Editing a minibinder against a Pseudomonadaceae DNA-binding protein

An isoleucine set between a proline and a glycine marks a loop at one edge of the binding site on this target, a DNA-binding protein from Pseudomonadaceae. The site continues across charged side chains to a helical patch of leucine and methionine.

Target sequence: MGELMKKSPIGRERVGITDAARLLRVSVTELKDAIRQGKPVHGVQLPKAILIGAHYQFWLDELMAMELHQR

Starting design, 91 residues: SMRDRIERLKREENYDDAAQEIEEYIREKAAEAARRRRRGGDDDDDDYEIYALLYRIFRRMKRRVRRARNRREAKKYALEKILALLLWLEQ

Folding the sequences together gives this model.
């Protein structure tokens, strides 16, 4: 779901796959599998992963918008 | 509580002191987690790595604040984002 946000005065933060996995409290392997298969994490759909070269990234604000109740 | 102090400093628009309070909190939590880790009695989640990550993110935000066109607005934004991230992680 998109966020209603004031335009960011410092730009948006991106995180790589390892940091994203840490934030979501899952293994890197589990997160990569979820990205590839379109599966949810903790029952919540992932935001779209950003692919830069061979590396997945996420917008931090989109990860934070996941409505996680248990991790 | 840390949260109450941060909210008061935000109302006073004292963003520098609020940021320092948050940074000190993150560093204390990381240090506590590091002490628990050395004792060898932790579960699968390592709180140290979480708070170390929060510290790195906040440092990146602070570097961007230094380069921002409106520094006061940038300080407020960074403060609000790091506090939201911290609370999101501690739920």
């Amino acid at each position: 779901m998109g966020e209603l946000m004031k335009k960011s005065p410092i730009g948006r933060e991106r995180v790589g796959i390892t940091d994203a996995a840490r934030l979501l409290r899952v293994s890197v392997t589990e997160l990569k599998d979820a990205i590839r298969q379109g599966k949810p994490v903790h029952g919540v759909q992932l935001p779209k992963a950003i692919l830069i070269g061979a590396h997945y990234q996420f917008w931090l604000d989109e990860l934070m918008a996941m409505e996680l109740h248990q991790r | 509580s840390m949260r109450d102090r941060i909210e008061r400093l935000k109302r006073e628009e004292n963003y520098d002191d609020a940021a320092q309070e948050i940074e000190e909190y993150i560093r204390e939590k990381a240090a506590e987690a590091a002490r628990r880790r050395r004792r060898g009695g932790d579960d699968d989640d390592d709180d140290y790595e979480i708070y170390a990550l929060l510290y790195r993110i906040f440092r990146r935000m602070k570097r961007r604040v230094r380069r921002a066109r409106n520094r006061r607005e940038a300080k407020k934004y960074a403060l609000e984002k790091i506090l939201a991230l911290l609370l999101w992680l501690e739920q």

Every structure and effect on binding described here was predicted by computer, not measured.

The binder's third helix lay against target Glu13, Asp19, Arg22 and Arg25, while its fourth stretched from the target's Ile10 loop to the patch around Met64. Each trial made two binder edits in the current lead, initially the starting design, and these were kept only if the result ranked higher.

Trial 1, A68G and L89V, left the ranking about the same. The binder's loop alanine had only grazed the target. In helix 4, valine lost leucine's contact with target Leu23 and moved a backbone hydrogen bond from target Arg71 to Arg25, apparently at little cost.

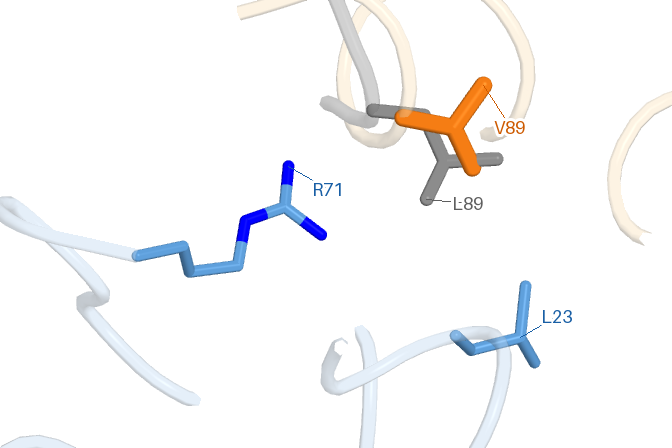
L89V beside target Leu23 and Arg71, with the old side chain gray, the new one orange and target residues blue. Dashes in these pictures mark polar contacts in a single prediction; the text follows the consensus of the predictions, so the two can differ.

Trial 2, A84V and W88Q in helix 4, ranked far lower. Binder Trp88 had touched target Leu23, Met64, Leu68 and Arg71 and made hydrogen bonds to the target backbone; glutamine reached only Met64. Since position 84 had little contact, losing the broad ring is the likelier cause.

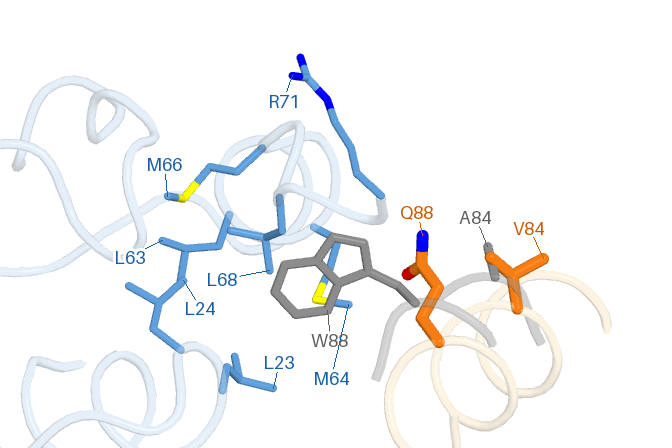
W88Q and A84V with target residues including Leu23, Met64 and Leu68.

With L53K and A74F, trial 3 ranked far lower. Binder Leu53 had rested against target Asp19 and Leu23, and binder Ala74 against target Pro9. The edited binder could not be placed reliably, so no new contacts explain the drop.

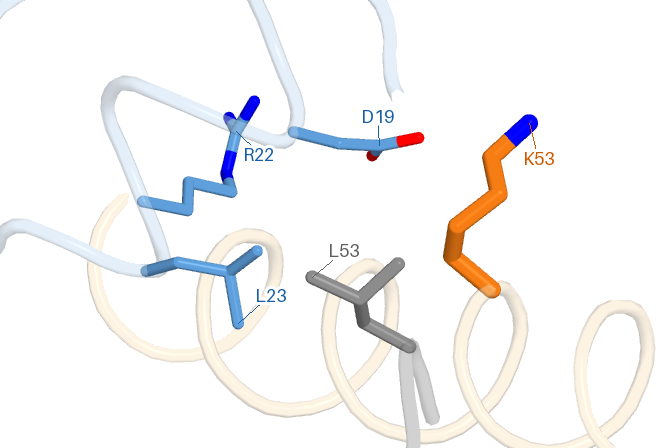
L53K with target Asp19, Arg22 and Leu23.

Trial 4 made I50V and L53A in helix 3 and ranked higher, becoming the current lead. Position 50 shifted from target Arg22 to Arg25, and position 53 kept target Asp19 but released Leu23. Binder Ile57 moved from target Leu60 to Val15 and Leu23, while binder Arg60 gained a salt bridge to target Asp19. Smaller side chains may have let the helix settle more favorably.

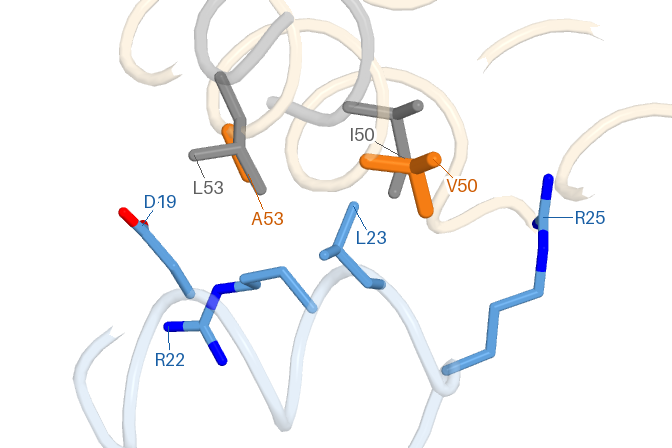
L53A and I50V with target Asp19, Arg22, Leu23 and Arg25.

R60Y and A68Y together ranked lower in trial 5. The new loop tyrosine hydrogen-bonded to the backbone of target Pro9 and Ile10, but replacing binder Arg60 removed salt bridges to target Glu13 and Asp19. The lost charge pairing probably outweighed the gain.

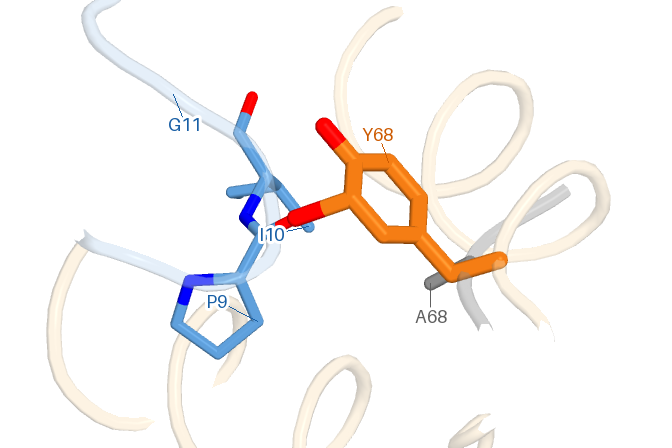
A68Y with target Pro9, Ile10 and Gly11.

Trial 6, A53S and L85I, ranked lower. Serine added a hydrogen bond to target Asp19, and isoleucine retained target Leu60 and Met64. However, binder Ile57 lost target Leu23, and binder Arg56 approached the likewise positive target Arg22, changes that may have cost more than the bond supplied.

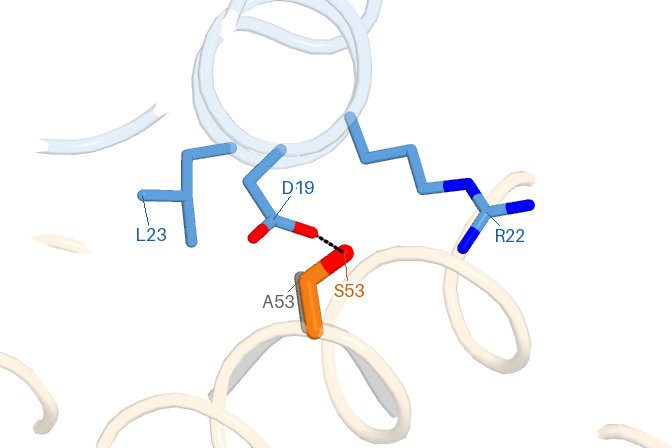
A53S with target Asp19, Arg22 and Leu23.

After E49H and R56K in trial 7, the ranking held level. Histidine still lay against target Arg22, and lysine preserved the salt bridge to target Asp19, although binder Arg60 lost its own. Either positive side chain appeared to serve at position 56.

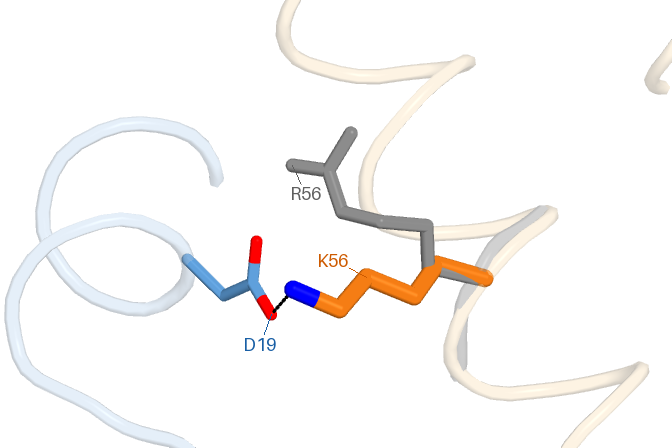
R56K with target Asp19.

Trial 8 paired R64L with A74T and ranked lower. Binder Arg64, in helix 3, had formed a salt bridge with target Glu13 and a hydrogen bond to the Ile10 backbone. Leucine's nonpolar side chain could do neither, and threonine's added contact with target Ile10 apparently did not compensate.

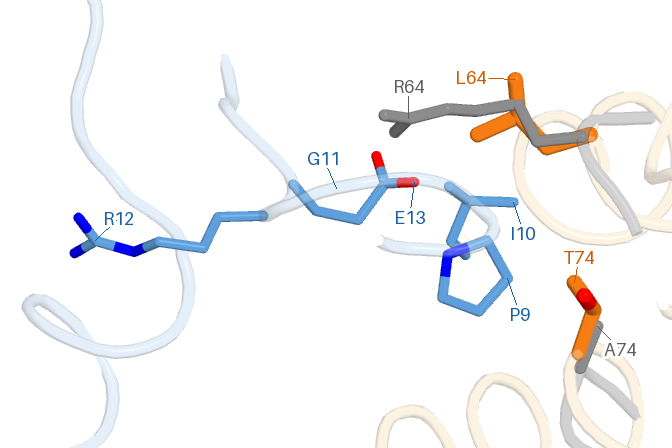
R64L and A74T with the target loop from Pro9 to Glu13.

Y77A and W88M, both in helix 4, ranked lower in trial 9. Alanine kept only target Pro9 of the tyrosine's partners, while binder Lys81 reached target Ile10 and Gly11. Methionine held target Met64 but lost Leu63, Leu68 and the tryptophan's hydrogen bonds. This trial alone could not apportion the loss.

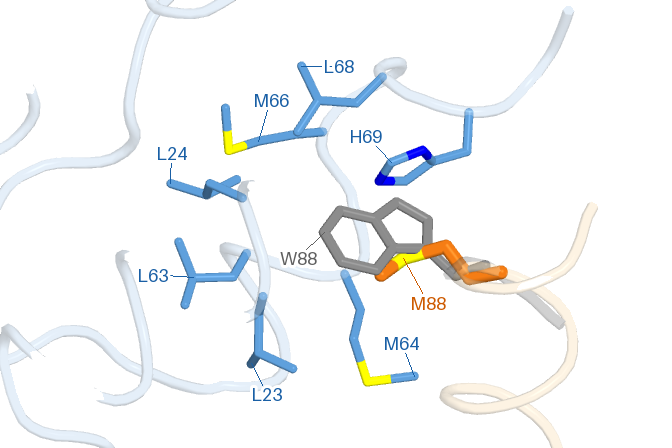
W88M with target residues including Leu63, Met64 and Leu68.

Trial 10, D47E and E49K in helix 3, ranked about even with the current lead. Position 47 lost its salt bridge to target Arg25, and position 49 stayed against target Arg22 despite reversing its charge. This end of the interface seemed tolerant.

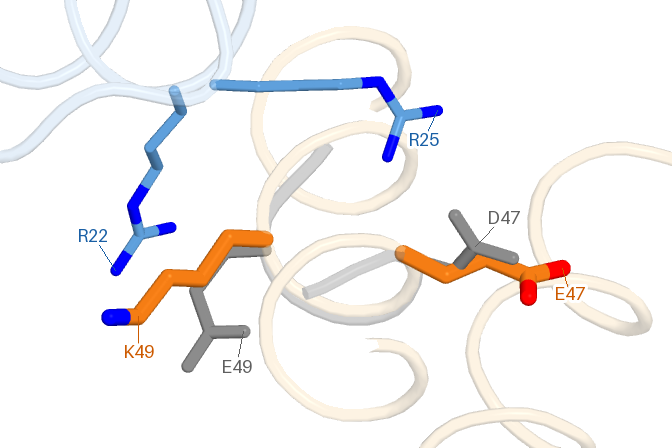
E49K and D47E with target Arg22 and Arg25.

Trial 11 combined Y77A with L89V and ranked higher, so both edits entered the current lead. Valine only brushed target Leu23. As in trial 9, with the tyrosine gone, binder Lys81 lay against target Ile10 and hydrogen-bonded to the Gly11 backbone, but this time binder Trp88 remained. Making room for the lysine plausibly helped, though neither edit was tested alone.

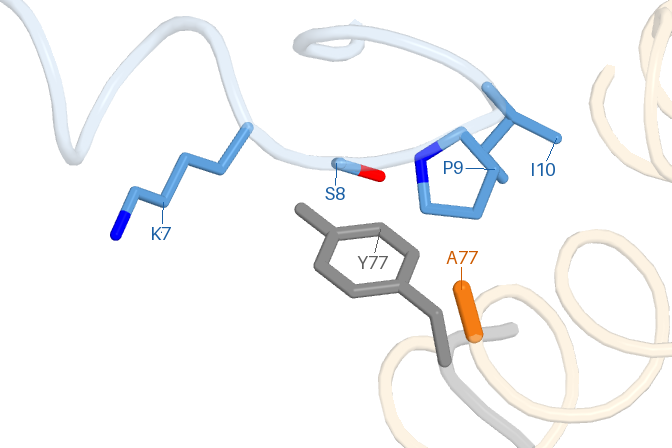
Y77A with target Lys7, Ser8, Pro9 and Ile10.

In trial 12, I57H and A77Y ranked lower. Histidine left the nonpolar target pair Val15 and Leu23 for Glu13 and Leu60. The restored tyrosine hydrogen-bonded to target Ser8, but binder Lys81 lost Ile10 and Gly11 on that loop. Either change could have hurt.

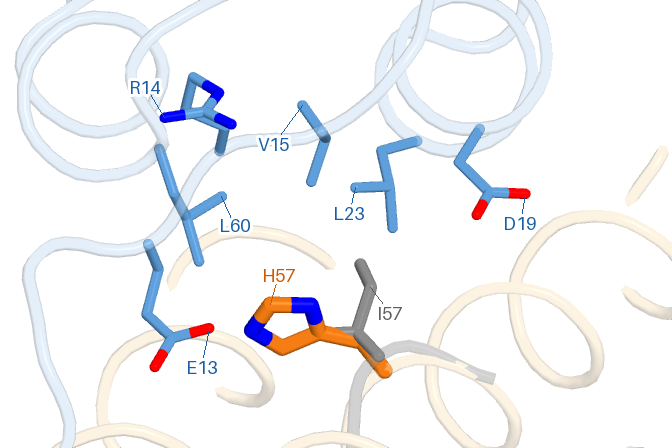
I57H with target residues including Glu13, Val15, Leu23 and Leu60.

V50L and A68G made no clear difference to the ranking in trial 13. Leucine touched target Leu23 where valine had touched Arg25, seemingly an even trade, and the loop glycine gave up only a glancing contact with target Pro9.

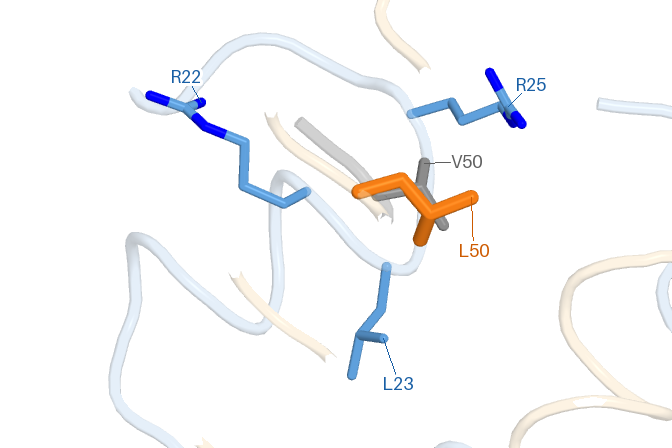
V50L with target Arg22, Leu23 and Arg25.

Trial 14, D46S and I57Y in helix 3, ranked lower. Serine replaced a salt bridge to target Arg25 with a hydrogen bond. Tyrosine bonded to target Glu13 but, like histidine, left Val15 and Leu23, suggesting that a ring fits poorly there.

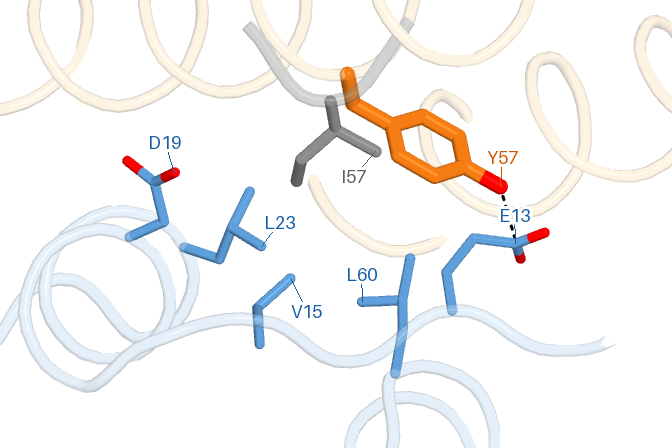
I57Y with target Glu13, Val15, Asp19, Leu23 and Leu60.

Trial 15 introduced R56Y and I57F and ranked lower. Target Asp19 lost its salt bridges to binder positions 56 and 60. Phenylalanine, though nonpolar, also left target Val15 and Leu23, so shape as well as polarity probably mattered at position 57.

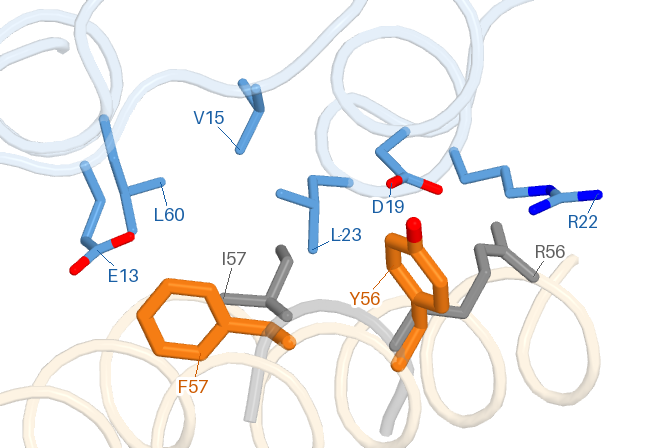
I57F and R56Y with target residues including Val15, Asp19 and Leu23.

With R64L and V89H, trial 16 ranked far lower. Leucine again kept contact with target Ile10 while losing the arginine's backbone hydrogen bonds and its salt bridge to target Glu13. Histidine scarcely met the target, and the contacts do not explain why the drop exceeded that of trial 8.

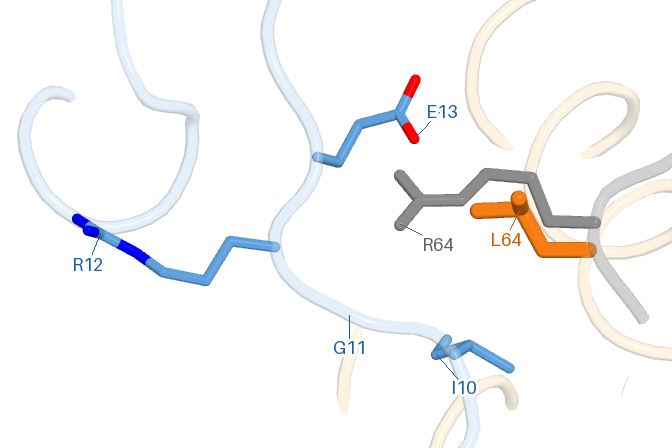
R64L with target Ile10, Gly11, Arg12 and Glu13.

Trial 17, A78M and L85K in helix 4, ranked far lower. Position 78 remained at the margin of the interface. Binder Leu85 had nestled among target Leu23, Leu60 and Met64; lysine lost the first and brought a charge against the others, probably an expensive place to shed its surrounding water.

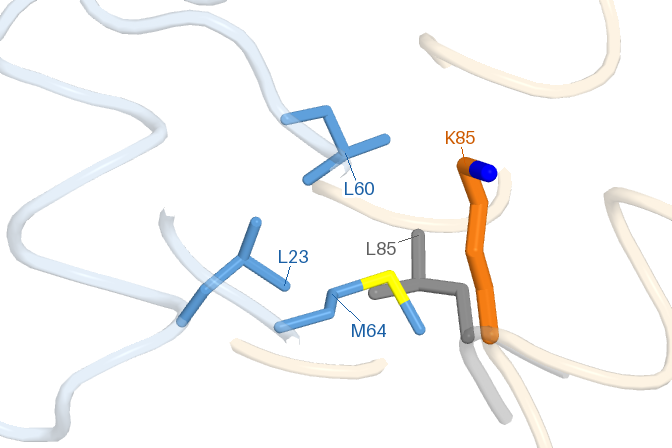
L85K with target Leu23, Leu60 and Met64.

E49G and W88M ranked lower in trial 18. Glycine nearly lost touch with target Arg22 and may have loosened helix 3. Methionine reached target Leu23 and Met64 but again lacked the tryptophan's hydrogen bonds and its reach to target Leu63 and Leu68.

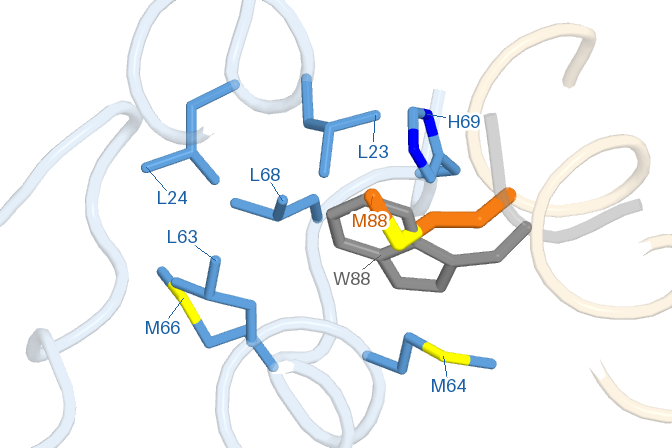
W88M with target residues including Leu23, Leu63, Met64 and Leu68.

The best design overall came from trial 11 and carried I50V, L53A, Y77A and L89V. It ranked higher than the start, with a confidently predicted interface.

Final sequence: SMRDRIERLKREENYDDAAQEIEEYIREKAAEAARRRRRGGDDDDDDYEVYAALYRIFRRMKRRVRRARNRREAKKAALEKILALLLWVEQ

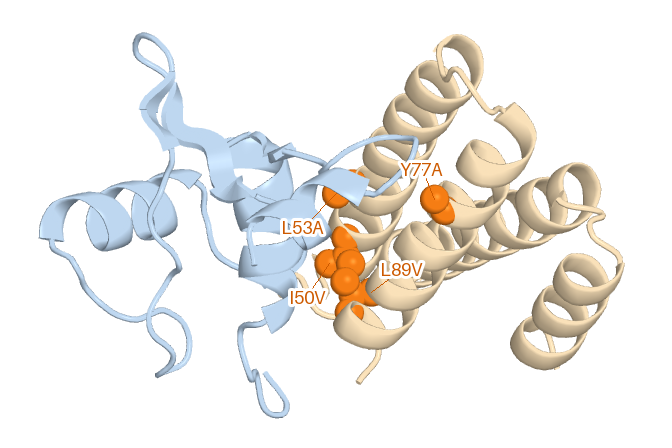
The final complex, with the target pale blue, the binder pale orange and side chains that differ from the start as orange spheres.

For this target, the predictions favor a nonpolar anchor on helix 4: binder Leu85 against target Leu23, Leu60 and Met64, and binder Trp88 covering target Leu63, Met64 and Leu68 while bonding to the nearby backbone. On helix 3 they favor isoleucine at 57 against target Val15 and Leu23, arginine or lysine at 56, and arginines at 60 and 64, which together pair with target Asp19 and Glu13. Alanines at 53 and 77 appear to leave room for neighbors, notably binder Lys81 at the target's Ile10 loop, whereas binder positions 47, 49 and 50 allow some variety.

Because edits came in pairs, these preferences remain inferences. The predictions argue against rings at binder position 57, a charge at 85, smaller replacements for Trp88, and uncharged residues in place of the arginines facing the target's acidic side chains.